Editing a minibinder against a HEPN domain-containing protein

The target is a HEPN domain-containing protein from Pseudomonadota, or possibly one domain of it.

Target sequence: MVSVHDLLTKARRASSSAALLLDDGDINGACNRAYYAMFDAARAALLASGAPVDPNVVRTHNGVIAAFGLHLVKTGRVQPEWGRALNRAQEIRQVADYTGDGVDMELAAWVVEQSRMFIQAIRAGFQIDAPEPADKSPRRPRP

Starting binder sequence: MTPFEEFAKLYAAYVAVAESGKASEEEEDAVYNVLSDFFEENFEEIWLEIVKEEDPEEKKEMEEILNGVRRVRVKHLQKAL

Folding the sequences together gives this model.
């Protein structure tokens, strides 16, 4: 049994990893980690909302995206832009995984930033207090 | 007509225009925007139709259409940046 807090902790770690991979020039790794960050945050939001999700639908990644839209976006709990961002992140990750060179650095940077903003929006919208890790918070990127 | 069926028709229309060799950039963009806007508005229902499809051959064909649209949309997202 995974908690809302555990899912958001995983999401924040994956987003931080995406930023490191982007800085290393690993476009596909950055897209992968950015998507999974948003995926885990979306699962946290669904759990926190108490929405009556169909367990057969949410066994797949595409089902989680659909459930997020159906239960949170269409009900006004989440702005439509975040449902679209999650869907776009999945598309970008899929193209990065299967075409090798179909995603460029600018799009990878965009999705990494989307993952950070998505997590922040979920935290704020569902009032999920996640204290920052002691003495190990991410620092602002260096030049 | 279901949301997936309309989505598939819009993708077929896009492909016909894009592969004609006769469309201007503006004409291709117009057909792309219809397809892309429809997907952005309906992706949840489209995903549910695919998830619920029990015939494995039909499901594979639906996923191939979706993957084709994903490639086109990612290409356009990069151009927008």
């Amino acid at each position: 049994m995974v908690s809302v807090h555990d899912l958001l902790t995983k999401a924040r770690r994956a987003s931080s990893s995406a930023a490191l991979l982007l800085d290393d020039g690993d476009i596909n790794g950055a897209c992968n980690r950015a998507y999974y960050a948003m995926f885990d945050a979306a699962r946290a939001a669904l759990l926190a909302s108490g929405a009556p999700v169909d367990p057969n639908v949410v066994r797949t990644h595409n089902g989680v995206i659909a459930a997020f839209g159906l239960h949170l976006v269409k009900t006004g709990r989440v702005q439509p832009e975040w449902g679209r961002a999650l869907n776009r992140a999945q598309e970008i990750r899929q193209v990065a995984d299967y075409t090798g060179d179909g995603v460029d650095m600018e799009l990878a940077a965009w999705v990494v930033e989307q993952s950070r903003m998505f997590i922040q929006a979920i935290r704020a919208g569902f009032q999920i207090d996640a204290p920052e890790p002691a003495d190990k918070s991410p620092r602002r990127p260096r030049p | 007509m279901t949301p997936f069926e309309e989505f598939a028709k819009l993708y077929a229309a896009y492909v016909a225009v894009a592969e004609s060799g006769k469309a201007s950039e503006e004409e291709e963009d117009a057909v792309y925007n219809v397809l892309s806007d429809f997907f952005e508005e309906n992706f949840e229902e489209i995903w549910l139709e695919i998830v619920k499809e029990e015939d494995p051959e039909e499901k594979k064909e639906m996923e191939e259409i979706l993957n084709g649209v994903r490639r086109v949309r990612v290409k356009h997202l990069q151009k927008a940046l």

All structures and effects on binding described here are computed with a model, not measured.

Design 1. When E45D is introduced into the starting binder, predicted binding holds steady. Glu45, on the binder's second helix, only grazes the target's Lys74, whereas the shorter aspartate forms a salt bridge with it. The new charge pair brings no evident gain, so the starting binder remains the running best.

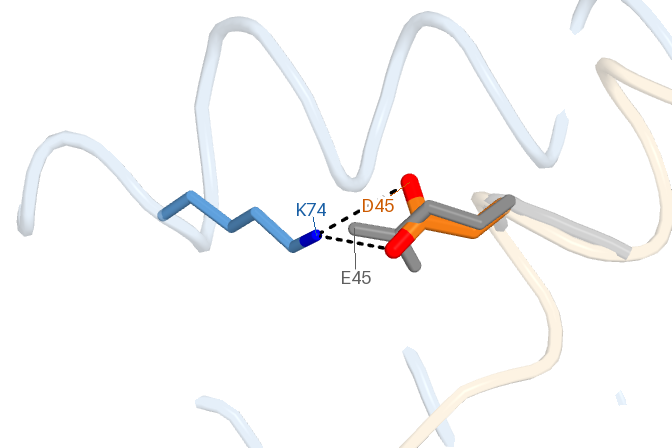
E45D beside the target's Lys74, with the old side chain in gray, the new one in orange and the target residue in blue. Here and below, any dashes link polar atoms that lie close in one sampled model; some don't hold up in repeat predictions, and the text doesn't count them.

Design 2. Owing to F39H, the modelled complex strengthens. Phe39, on the binder's second helix, hardly reaches the target's Asn87 and Glu91, while histidine hydrogen-bonds to both. A ring with polar nitrogens probably suits these neighbours better than a plain hydrocarbon ring. The binder's Trp47 and Arg70 also gain packing against the target's Ile65 and Gln90, respectively. F39H is carried forward.

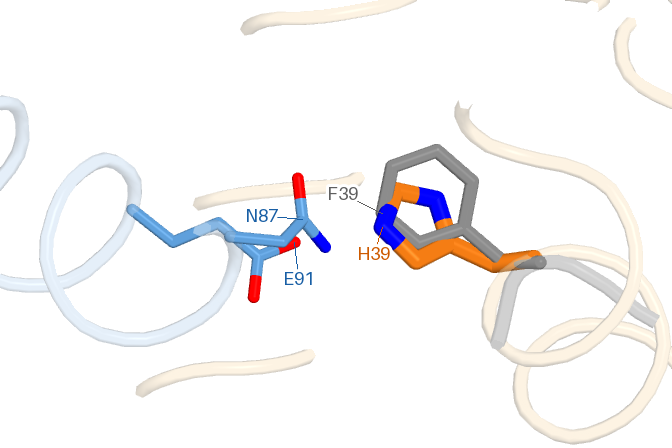
F39H with the target's Asn87 and Glu91.

Design 3. The V74W variant is assessed next, and its predicted binding is far weaker than that of the running best. Val74, on the binder's third helix, nestles against the target's Glu91, Ile92 and Val95. With tryptophan there, the binder cannot be placed reliably, so its new contacts are unknown. The large ring likely overfills a space suited to valine, and the edit is dropped.

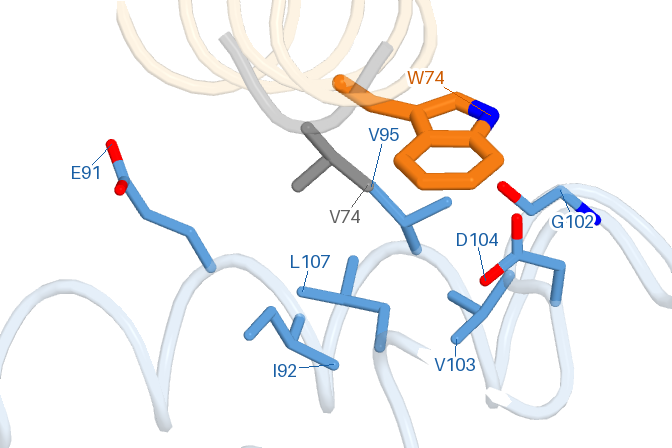
V74W laid onto the earlier design's pose, among target residues including Glu91, Ile92 and Val95.

Design 4. According to the prediction, F43A makes the binder much worse at holding the target. Phe43, on the binder's second helix, lies against the target's Ile65, Gly83, Arg84 and Asn87. The alanine variant yields no trustworthy bound arrangement, plausibly because a methyl group cannot replace the ring's broad packing surface. Phenylalanine stays.

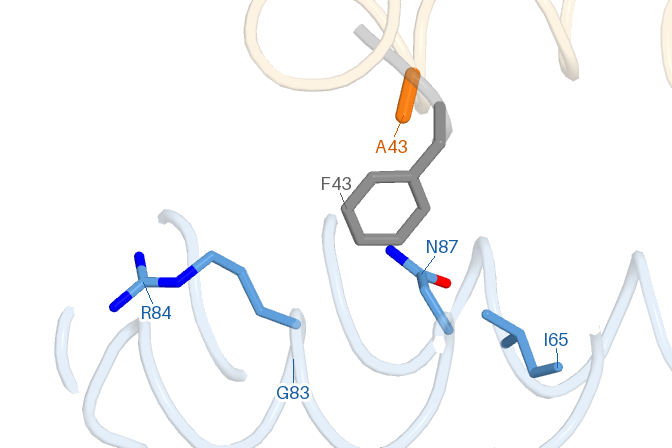
F43A with the target's Ile65, Gly83, Arg84 and Asn87.

Design 5. When R73V is introduced into the running best, computed binding declines. Arg73, on the binder's third helix, packs against the target's Glu91 and forms a salt bridge with it, while sitting near the target's positively charged Arg88. Valine scarcely reaches either. Losing the bridge and packing seems to cost more than any relief from repulsion, so arginine is kept.

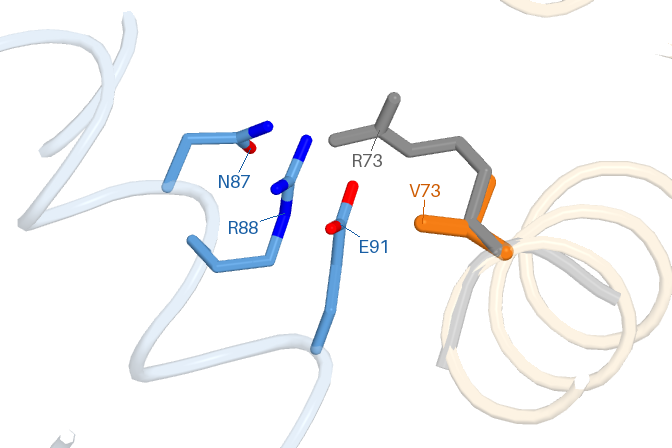
R73V with the target's Asn87, Arg88 and Glu91.

Design 6. Owing to F43I, the predicted complex weakens sharply. Isoleucine only brushes Asn87 in the target patch that phenylalanine covers, and the binder's Leu48 loses the target's Val57. New hydrogen bonds from the binder's Arg70 to the target's Gln90 and Gln94 do not compensate. Together with F43A, this suggests that the position needs the ring's reach and shape as well as hydrophobicity. The edit is discarded.

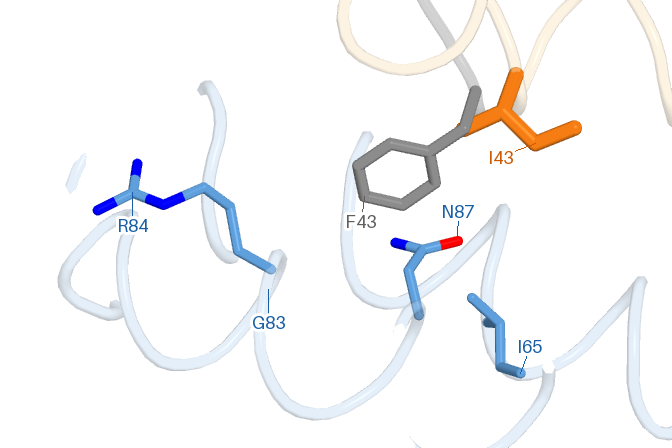
F43I with the target's Ile65, Gly83, Arg84 and Asn87.

Design 7. Here the variant is H76Y, and its predicted binding is stronger than that of the running best. Neither histidine nor tyrosine makes a lasting contact with the target from this position on the binder's third helix, so the contacts do not explain the gain. H76Y joins F39H in the running best.

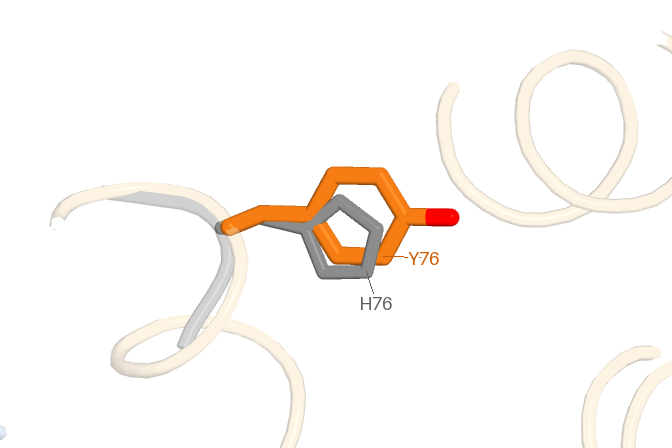
H76Y, with no target residue close enough to be drawn.

Design 8. According to the prediction, E44Q leaves the binder worse at holding the target. Glu44, on the binder's second helix, rests against the target's Ala66, Gly69 and Leu70. Glutamine keeps that packing, and the binder's His39 picks up a hydrogen bond to the target's Asn87 that comes and goes between models. Because the side chain's shape hardly changes, the lost negative charge near the target's Lys74 is a possible cause. Glutamate stays.

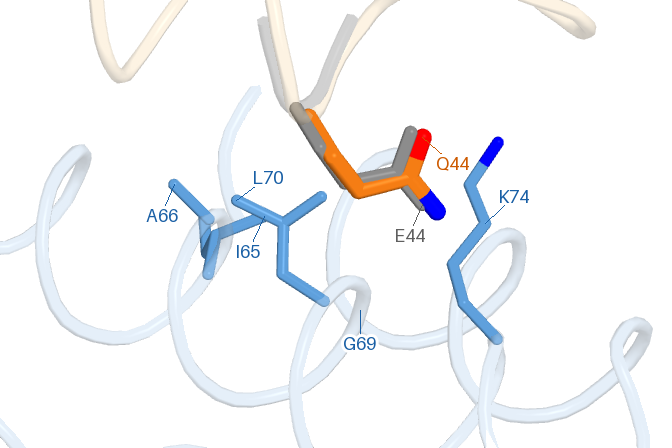
E44Q with target residues including Ala66, Gly69, Leu70 and Lys74.

Design 9. When E44D is introduced, predicted binding falls steeply. Aspartate retains the target's Ala66 and Leu70 and forms a salt bridge with its Lys74, but loses its Gly69. Despite some gains elsewhere, the binder's Trp47, Val51 and Asn67 lose packing against the target's Ile65, Val57 and Gln94, respectively. Read alongside E44Q, this suggests that glutamate's length and charge both matter. The edit is not kept.

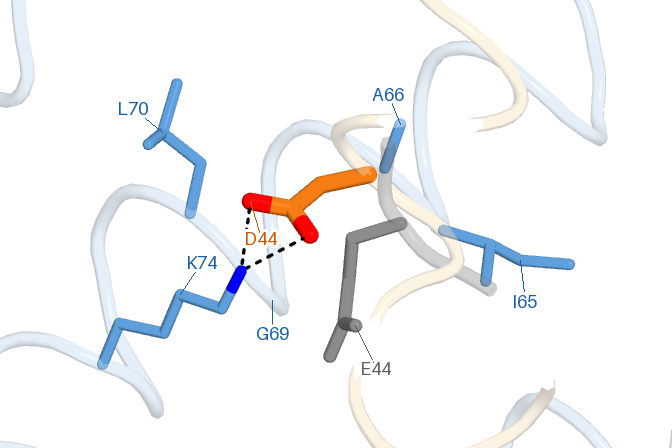
E44D with target residues including Ala66, Gly69, Leu70 and Lys74.

Design 10. Owing to E40K, the modelled complex becomes far weaker. Glu40, on the binder's second helix, forms salt bridges with the target's Arg84 and Arg88. Lysine still lies against Arg84 but loses both bridges, and its positive charge probably repels the arginines. The binder's Trp47 also loses its hydrogen bond to the target's Asn87. The running best is unchanged.

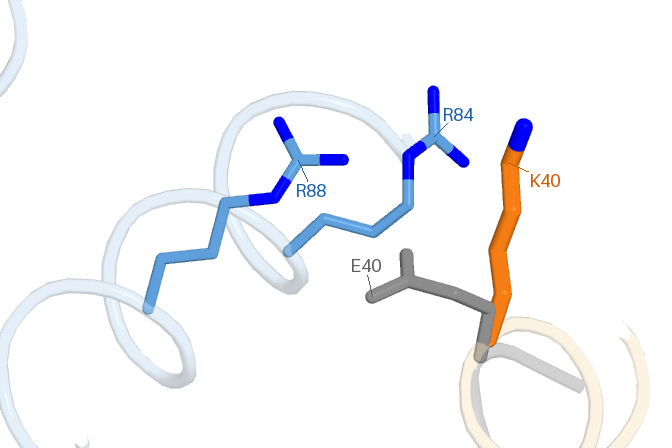
E40K with the target's Arg84 and Arg88.

Design 11. It is V51M that is assessed here, and its computed binding is weaker than that of the running best. Val51, on the binder's second helix, touches the target's Val57 and Asn62; methionine keeps only Val57. Contacts shift elsewhere too: the binder's Glu44 gains a salt bridge to the target's Lys74, but the binder's Glu40 loses one to the target's Arg84, and the binder's Phe43 and Trp47 lose some packing. Methionine may unsettle the helix's fit, and valine is retained.

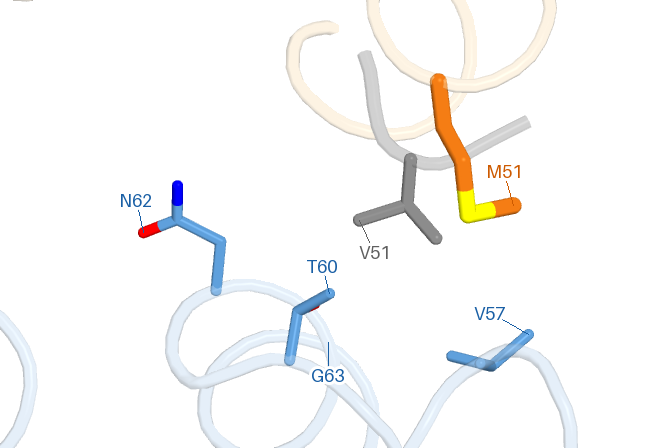
V51M with the target's Val57, Thr60, Asn62 and Gly63.

Design 12. According to the prediction, W47Y makes the binder better at holding the target. On the binder's second helix, both tryptophan and tyrosine pack against the target's Asn62, Ile65 and Asn87 and hydrogen-bond to Asn87. The binder's His39 regains its own bond to that asparagine, while the binder's Arg70 loses packing with the target's Gln90. The smaller ring may fit more comfortably, though the contacts do not establish this. W47Y is carried forward.

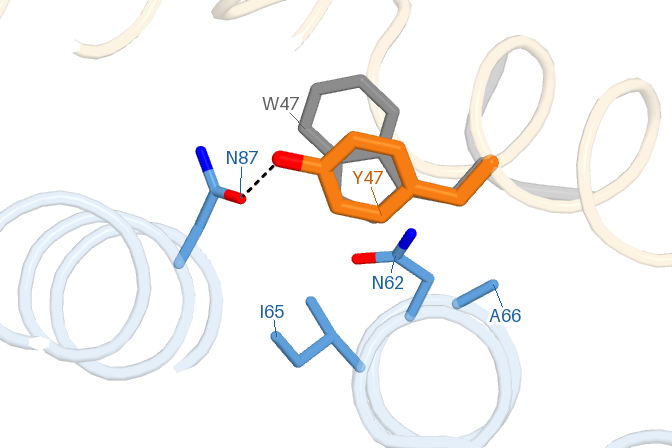
W47Y with the target's Asn62, Ile65, Ala66 and Asn87.

Design 13. When E41W is introduced into the running best, predicted binding is about the same. Glu41, on the binder's second helix, only skims the target's Lys74, and tryptophan finds no persistent partner. The position appears peripheral enough to tolerate bulk without profiting from it. The edit is left behind.

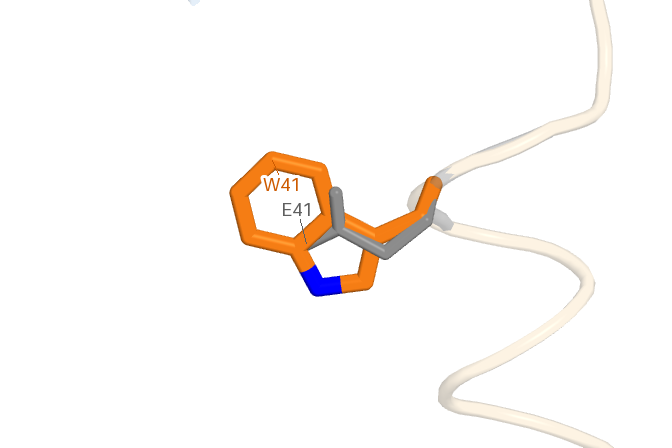
E41W, with no target residue near enough to be shown.

Design 14. With R71V, the modelled complex stays about as strong as before. Arg71, on the binder's third helix, makes glancing contact with the target's Val95 and Thr99, and valine with Val95 alone. Nearby contacts rearrange, but this arginine seems to contribute little directly. The running best stays as it is.

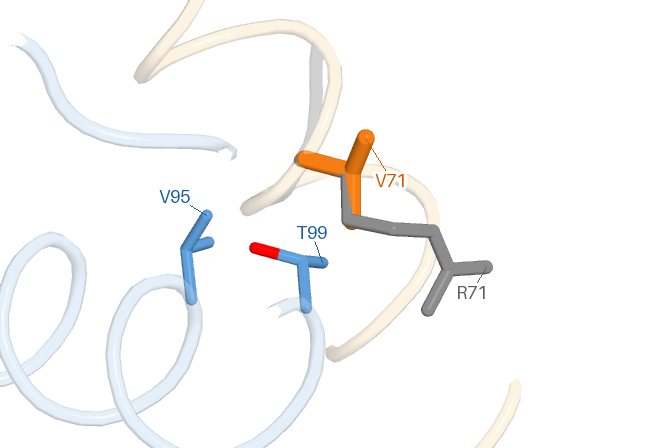
R71V with the target's Val95 and Thr99.

Design 15. The variant assessed here is V51E, and its predicted binding is on par with that of the running best. Glutamate trades valine's packing against the target's Val57 and Asn62 for packing and a hydrogen bond with the target's Thr60. That new partner may offset the loss, a compensation that methionine lacks. The edit is not adopted.

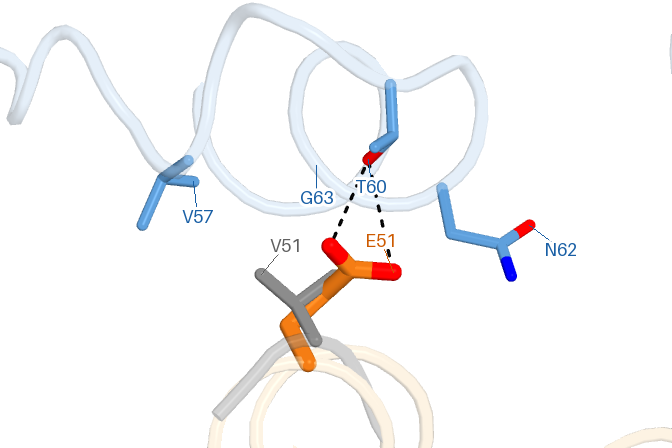
V51E with the target's Val57, Thr60, Asn62 and Gly63.

Design 16. According to the prediction, E40W makes the binder far worse at holding the target. Tryptophan lies against the target's Gly83 and Arg84 but gives up the salt bridges to its Arg84 and Arg88. The binder's His39 also loses its hydrogen bonds, and its Leu48 loses the target's Leu70. As with E40K, removing the negative charge is the likely cause, and the edit is dropped.

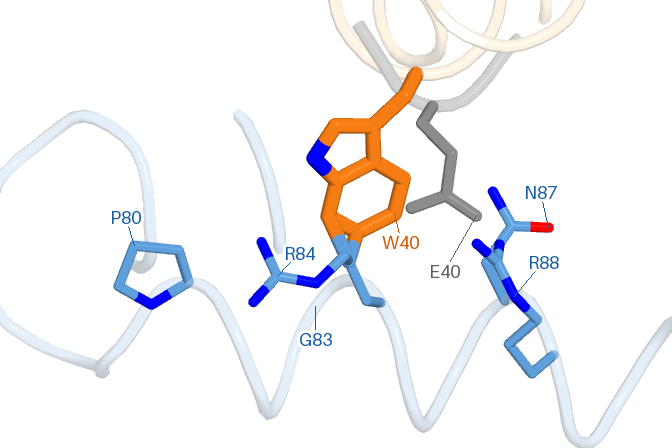
E40W with target residues including Gly83, Arg84 and Arg88.

The overall best is design 12, which carries F39H/W47Y/H76Y. It is predicted to bind far better than the starting binder, and its interface is modelled with confidence.

Final binder sequence: MTPFEEFAKLYAAYVAVAESGKASEEEEDAVYNVLSDFHEENFEEIYLEIVKEEDPEEKKEMEEILNGVRRVRVKYLQKAL

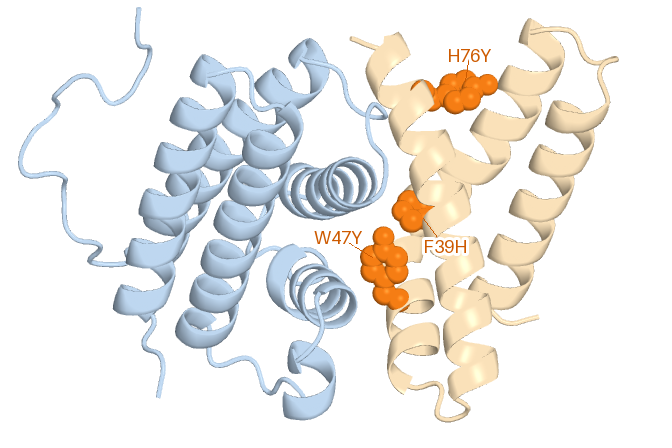
The whole final complex, with the target in pale blue, the binder in pale orange and the side chains changed by F39H/W47Y/H76Y as orange spheres.

Against this target, the predictions favor an interface built from the binder's second and third helices. On the second, they favor glutamate at 40, facing the target's Arg84 and Arg88, and at 44, where it packs and, in the final model, pairs with the target's Lys74. Around the target's Asn87 they favor rings: phenylalanine at 43 for packing, histidine at 39 for hydrogen bonds and tyrosine at 47 for both.

On the third helix, they favor arginine at 73 to pair with the target's Glu91, a compact valine at 74, and tyrosine at 76 for reasons the contacts leave open. The binder's Leu48, Asn67, Arg70, Gln78 and Leu81 also meet the target, but their preferences are untested. Binder positions 41, 45 and 71 tolerate the edits tried, and 51 accepts glutamate as well as valine.

The predictions argue against removing the charge at binder positions 40, 44 or 73, shortening the side chain at 44, replacing the ring at 43 with a smaller aliphatic group, or placing methionine at 51 or tryptophan at 74.